A nanobody against N utilization substance protein B

An exposed phenylalanine, bordered by aliphatic side chains and acidic residues, marks a largely helical surface of N utilization substance protein B from Enterobacteriaceae. The binder facing it is a nanobody of 123 residues. All structures and binding effects described here are computed, so experiments might tell a different story.

Target sequence: MLNTSFLAEQDVKDVDVLYFRELLAGVATNTAYLDGLMKPYLSRLLEELGQVEKAVLRIALYELSKRSDVPYKVAINEAIELAKSFGAEDSHKFVNGVLDKAAPVIRPNKK

Starting nanobody: EVQLVESGGGLVQPGGSLTLSCAASGFNFEYSRMAWYRQAPGKKRELVAYIDYSGKTKYMDSVKGRFTISRDNAKNSVYLQMNSLRAEDTAVYYCAKLSRYAFFLGSDALIYWGQGTLVTVSS

Computed backbone of the complex, before any changes:
Amino acid sequence: MLNTSFLAEQDVKDVDVLYFRELLAGVATNTAYLDGLMKPYLSRLLEELGQVEKAVLRIALYELSKRSDVPYKVAINEAIELAKSFGAEDSHKFVNGVLDKAAPVIRPNKK
Amino acid sequence: EVQLVESGGGLVQPGGSLTLSCAASGFNFEYSRMAWYRQAPGKKRELVAYIDYSGKTKYMDSVKGRFTISRDNAKNSVYLQMNSLRAEDTAVYYCAKLSRYAFFLGSDALIYWGQGTLVTVSS
């Protein structure tokens, strides 16, 4: 017997999976560009960033620069949530500090 | 800290109506994805209704035409209007905030739950 709630949730999951495949591919093929967007605002060398901090910043900067369909505050707030969930204790503060400086340059209208 | 507080549950007769409310705090509600889930005894928790930040909605088939999810960004609140209630709608209903990454990463840390509100549909 089919569970009708499964079909509705699976539809949301399928949209998310398609989106994140495209996101990961876009990040992977644009790494140098994305790193260039953040470098002016780093308080330490790129090589000194934690893996979570680096990945989260690349994802957010990709969305801000390449995905106009993603609202400015969605990209930033979701990045901070990822850093809180998977980063070190202060990773979300670091990520927020970098994006606070970089994001307005990428999207001056903050939309 | 994300907080979700459900209210509006209760006892209702078949064919009746209830409105569930969810007051949200601790996050940017305007740009959030919100949902109602329910869990009946002995069953796994299931998605009932979903609404994204743009107002786009999805519903499980068994509630389409009877239930309506809505949001009020000024009040940081999500609602579930439940009409034509049936015995099988009896469950604890949970408000949820869904990070865009939750389903892809499979992380419970990215789905945030309220405490739940009981809905009983009985003669």

Numbering runs sequentially along each chain and follows no antibody scheme. The phenylalanine is target F20, met at the outset by R100, Y101 and F104 of the nanobody's CDR3 loop. Every substitution is in the nanobody, and each mutant is made from and compared with the incumbent, the best design so far.

With K97Y+Y101M+L110Y, predicted binding is greatly reduced. In the starting CDR3, K97 forms a salt bridge with target E81, Y101 lies among target F20, I59, E78 and L82, and L110 rests against target F86. The mutant gives up a charge and reshapes both nonpolar contacts, but it cannot be placed reliably on the target, and no single substitution can be blamed.

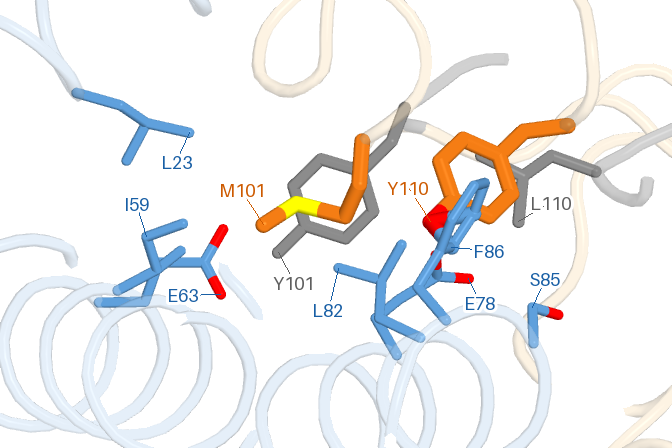
Y101M and L110Y near target I59, L82 and F86, with old side chains gray, new ones orange and target residues blue. In every panel, a dashed line is a polar contact in that particular model; a bond that most other predictions lack is treated as absent in the text.

F104R reduces predicted binding. The CDR3 phenylalanine lies against target F20 and L24, whereas arginine reaches V17 and F20 and comes close to target R21. Placing a positive charge on a hydrophobic patch, beside another positive charge, is the likely cost.

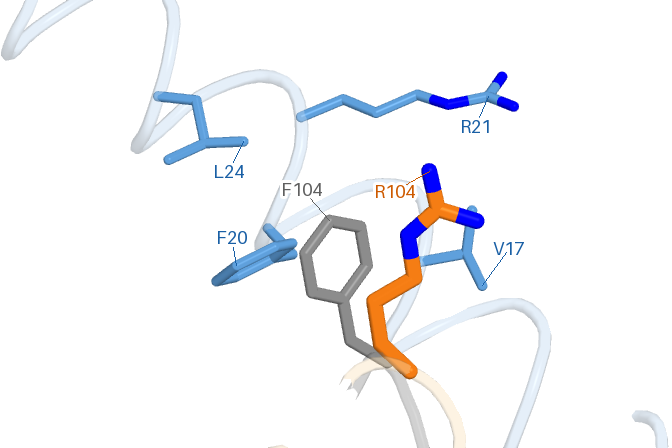
F104R with target V17, F20, R21 and L24.

Predicted binding is also reduced by Y101I. No dependable pose emerges, so the new contacts are unknown. A short, branched side chain probably cannot fill the space that the tyrosine ring occupies among target F20, I59, E78 and L82.

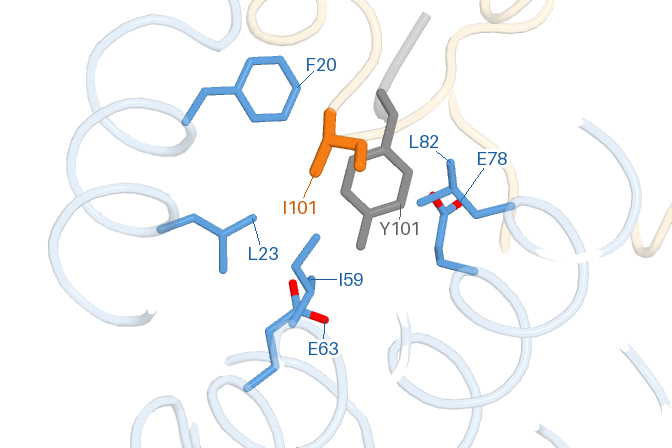
Y101I among target F20, L23, I59, E78 and L82.

The CDR3 mutant S107Y+L110F has reduced predicted binding. Both original residues touch target F86. F110 keeps that contact and adds target S85, but Y107 finds no lasting partner, and binder S99 loses its hydrogen bond to target E78. The added bulk may disturb the seating of the loop.

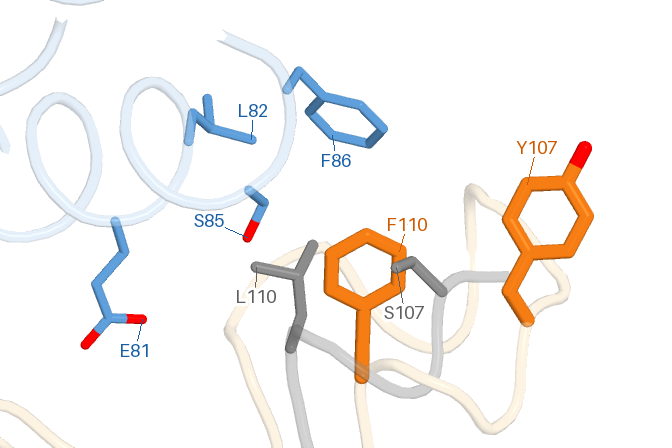
S107Y and L110F near target E81, L82, S85 and F86.

Y31F+Y53L+L110W reduces predicted binding. Y31 in CDR1 and Y53 in CDR2 together cover target P71 and V74, with Y31 also reaching K73. The mutant removes their hydroxyls and enlarges the residue facing target F86. Without a reliable pose, these effects cannot be separated.

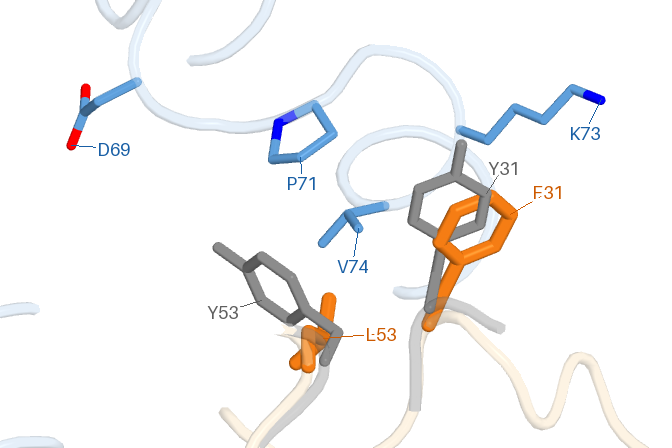
Y31F and Y53L beside target D69, P71, K73 and V74.

With K58N+F104V+A109S, predicted binding is improved, and this mutant replaces the starting design as incumbent. In CDR2, N58 gives up the lysine's contact with target D11. In CDR3, V104 leaves target L24 and settles against D16, V17 and F20, while S109 turns a glancing contact with target S85 into a hydrogen bond. A compact nonpolar residue and a well-placed hydroxyl both plausibly help, though the gain belongs to the three substitutions jointly.

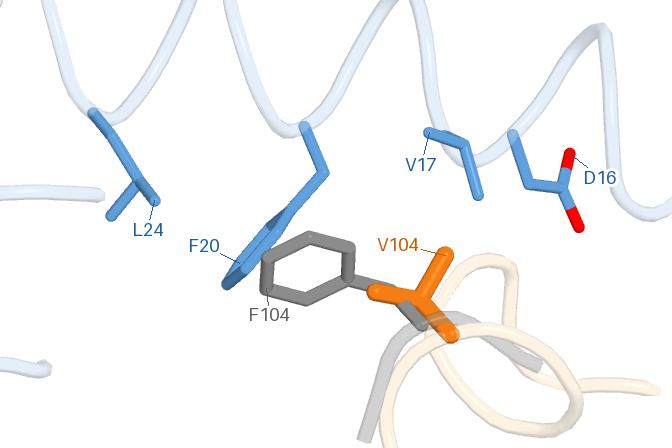
F104V with target D16, V17, F20 and L24.

For N28W+Y53K, predicted binding is sharply reduced. N28 in CDR1 only grazes target K73 and N77, and tryptophan makes fuller contact with K73. K53, however, abandons the tyrosine's place on target P71 and V74 and merely brushes D69. Uncovering that nonpolar patch may contribute, as may the loss of the hydrogen bond from binder S99 to target E78.

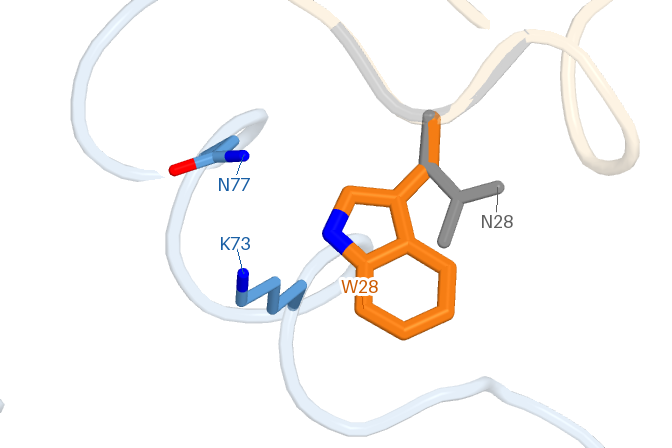
N28W near target K73 and N77, with the old binder superimposed on the new pose.

F103L+G106P improves predicted binding, and both CDR3 substitutions are carried forward. F103 touches target E9, V12 and K13, while leucine keeps only K13, and the new proline just skims target F86. The contacts do not explain the gain. Replacing flexible glycine with proline might hold the loop nearer its bound shape, but that substitution is not tested alone.

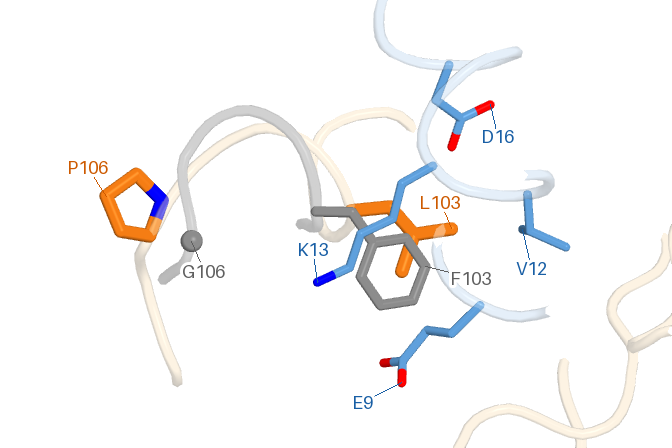
F103L and G106P with target E9, V12, K13 and D16.

Predicted binding is greatly reduced in S99R+V104T. The long arginine hydrogen-bonds to target S85 in place of the serine's partner, E78. Threonine stays on target V17 and F20 but brings a hydroxyl to that hydrophobic surface. The pose shifts and binder R100 parts from target Y19, suggesting that the altered loop no longer fits its former seat.

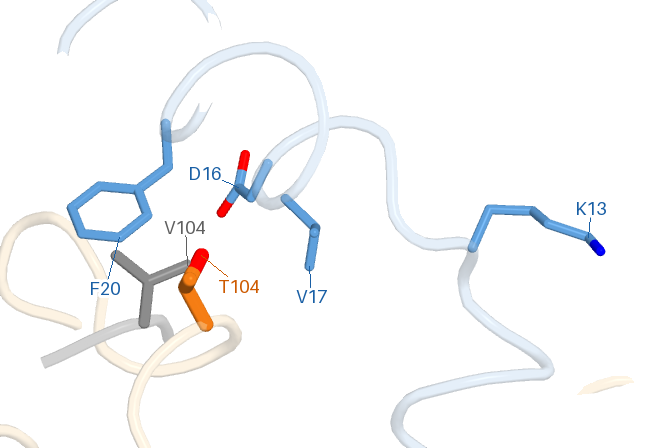
V104T beside target K13, D16, V17 and F20.

R33Y on its own reduces predicted binding. The CDR1 arginine forms a salt bridge with target D16, which tyrosine hardly reaches. Binder Y50 gains a hydrogen bond to D16, apparently too little to replace the charge pair in this setting, and binder R100 and L105 also lose contacts.

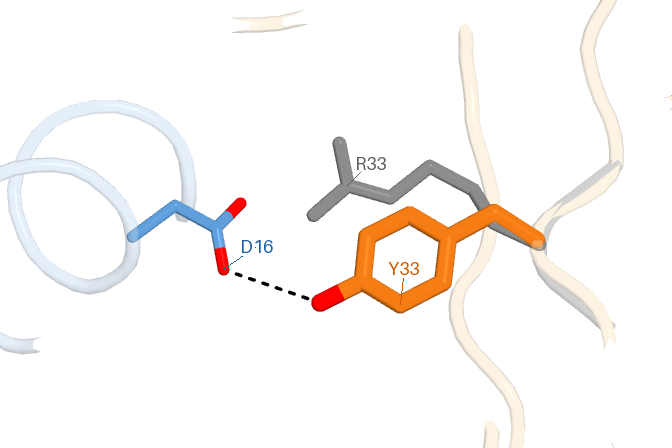
R33Y and target D16, with the old binder superimposed on the new pose.

K97R leaves predicted binding essentially unchanged, so lysine stays. In the incumbent, K97 has only marginal contact with target E81. Arginine lies more fully against it and preserves the positive charge, but the closer approach seems to add little.

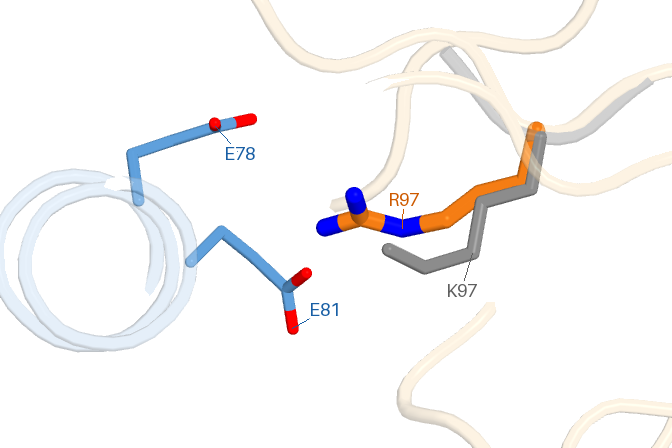
K97R near target E78 and E81.

With R33Y+Y101K+L103W, predicted binding is greatly reduced. The mutant removes the arginine paired with target D16, enlarges the residue beside target K13, and puts a charge where Y101 meets target F20, L23, E78 and L82. Lysine probably suits that largely nonpolar pocket poorly, although there is no trustworthy pose to confirm it.

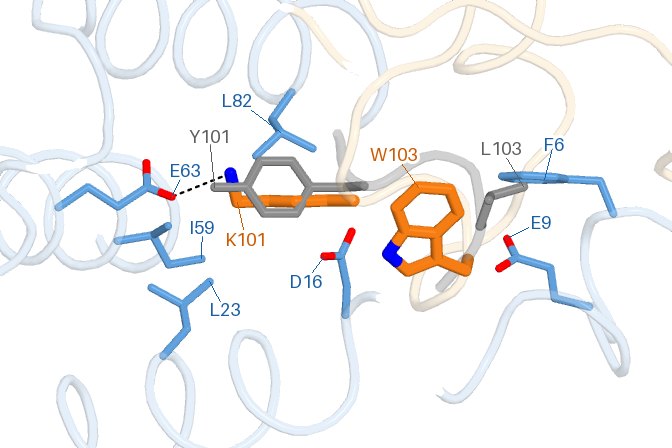
Y101K and L103W with target E9, D16, L23, I59 and L82.

Predicted binding is about the same for R100L+S107A, and the incumbent stands. R100 forms a salt bridge with target E63, hydrogen-bonds to Y19 and touches V74. Leucine loses these but retains the packing and backbone hydrogen bond with target E78, while A107 touches target F86 as serine did. Binder Y101 picks up a hydrogen bond to E63, which may offset the lost charge pair.

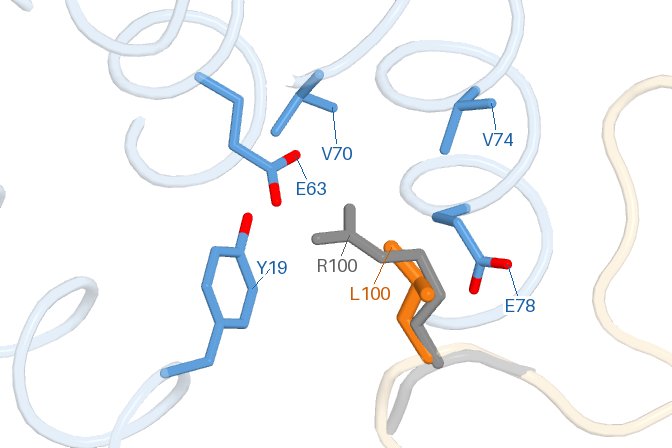
R100L among target Y19, E63, V70, V74 and E78.

Y50L+L105I reduces predicted binding. In CDR2, leucine scarcely reaches target V12, on which the tyrosine rested. In CDR3, isoleucine still spans target F20 and F86, though binder Y112 loses its packing against target E81. Either the shorter reach at position 50 or the altered branching at 105 could be responsible.

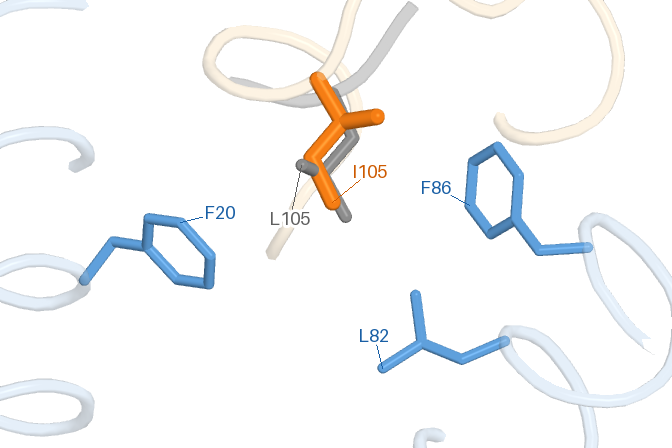
L105I with target F20, L82 and F86.

With N28D, predicted binding is improved, and the mutant becomes the incumbent. Where asparagine only approaches target K73 and N77, aspartate forms a salt bridge with the lysine and a hydrogen bond with the asparagine. The side chain hardly changes size, so the gain most likely comes from a complementary charge at a position already within reach.

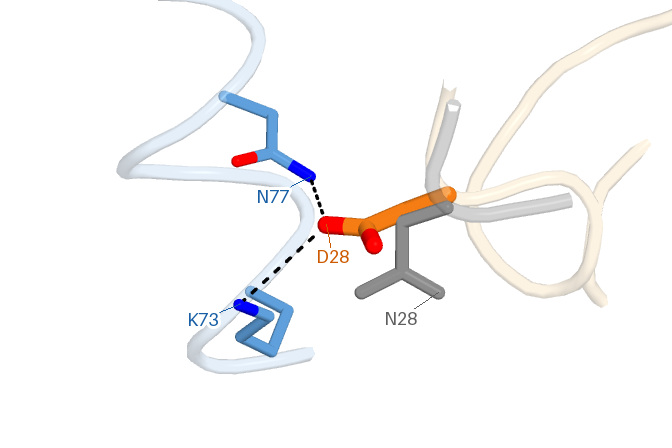
N28D beside target K73 and N77.

R33Y+R100K leaves predicted binding much as it was and is not carried forward. K100 preserves the salt bridge to target E63 and the backbone hydrogen bond to E78, and it hydrogen-bonds to target Y19. Position 33 again loses its salt bridge to target D16, and binder Y50 again steps in. Since R33Y alone was unfavorable earlier, K100 or the newly acquired D28 may cushion the loss.

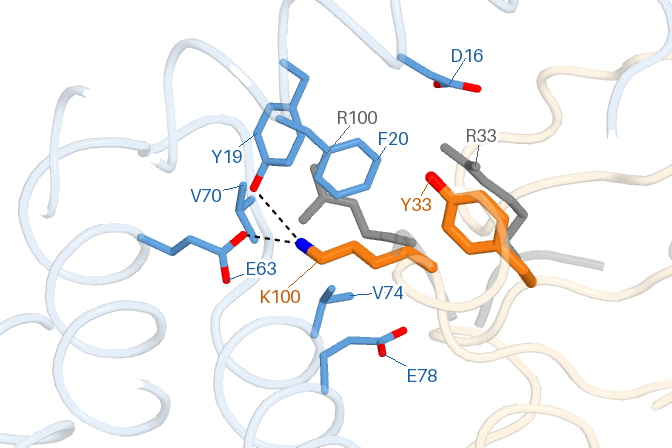
R33Y and R100K with target D16, Y19, E63 and E78.

For R100Y+L110D, predicted binding is strongly reduced. Y100 remains against target V74 and E78 but has no salt bridge to E63. D110 exchanges the leucine's contacts with target E81, S85 and F86 for a hydrogen bond to S85, and binder S99 loses its bond to target E78. An uncharged residue was tolerated at position 100 before, so suspicion falls on the ring's bulk or on placing a carboxylate between an acid and a phenylalanine.

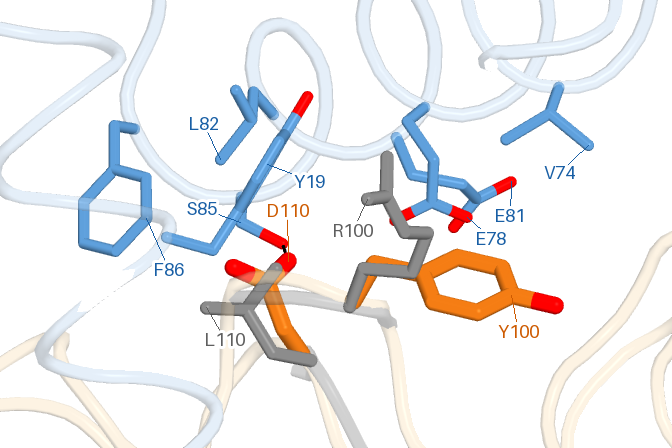
R100Y and L110D with target V74, E78, E81, S85 and F86.

R100F+Y101W reduces predicted binding. F100 lies against target D16, Y19 and F20, with no link to E63, while W101 reaches target I59 but loses E78. Binder R33 also loses its salt bridge to D16, and binder D28 its hydrogen bond to target N77. The adjacent rings may gain nonpolar contact at the expense of polar pairs elsewhere.

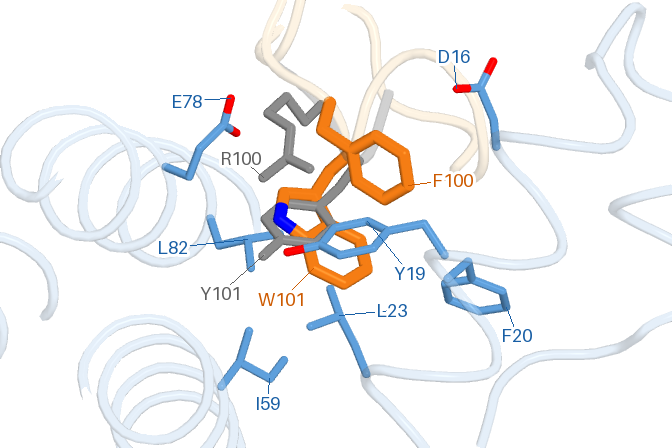
R100F and Y101W among target D16, Y19, F20, I59 and L82.

The best design overall carries N28D+K58N+F103L+V104 in place of the original phenylalanine, together with G106P+A109S, and its predicted binding is greatly improved over the start, with a confidently modelled interface.

Final nanobody: EVQLVESGGGLVQPGGSLTLSCAASGFDFEYSRMAWYRQAPGKKRELVAYIDYSGKTNYMDSVKGRFTISRDNAKNSVYLQMNSLRAEDTAVYYCAKLSRYALVLPSDSLIYWGQGTLVTVSS

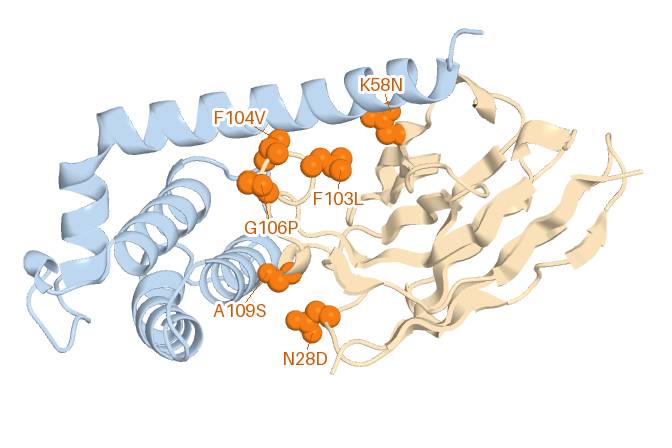
The whole final complex, with the target pale blue, the binder pale orange and side chains that differ from the start as orange spheres.

The predictions favor a CDR3 that covers the target's hydrophobic surface with closely fitted side chains: tyrosine at 101 against target F20, L23 and L82, a compact nonpolar residue at 104 against V17 and F20, and leucines at 105 and 110 around F86. Serines at binder positions 99 and 109 supply hydrogen bonds to target E78 and S85, and L103 with P106 is favored as a pair. Binder position 100 keeps its backbone bond to target E78 with several side chains, and accepts arginine, lysine or leucine in the combinations tried.

Around this core, the predictions favor aspartate at binder 28 opposite target K73, arginine at 33 opposite target D16 (a preference that depends on context), tyrosines at 31 and 53 over target P71 and V74, and tyrosine at 50 on target V12. Single substitutions argue against arginine at 104 and isoleucine at 101. Combined substitutions argue, less directly, against bulky residues at 99 and 107, aromatic rings at 100 and 110, a carboxylate at 110, and the other replacements tried for Y101.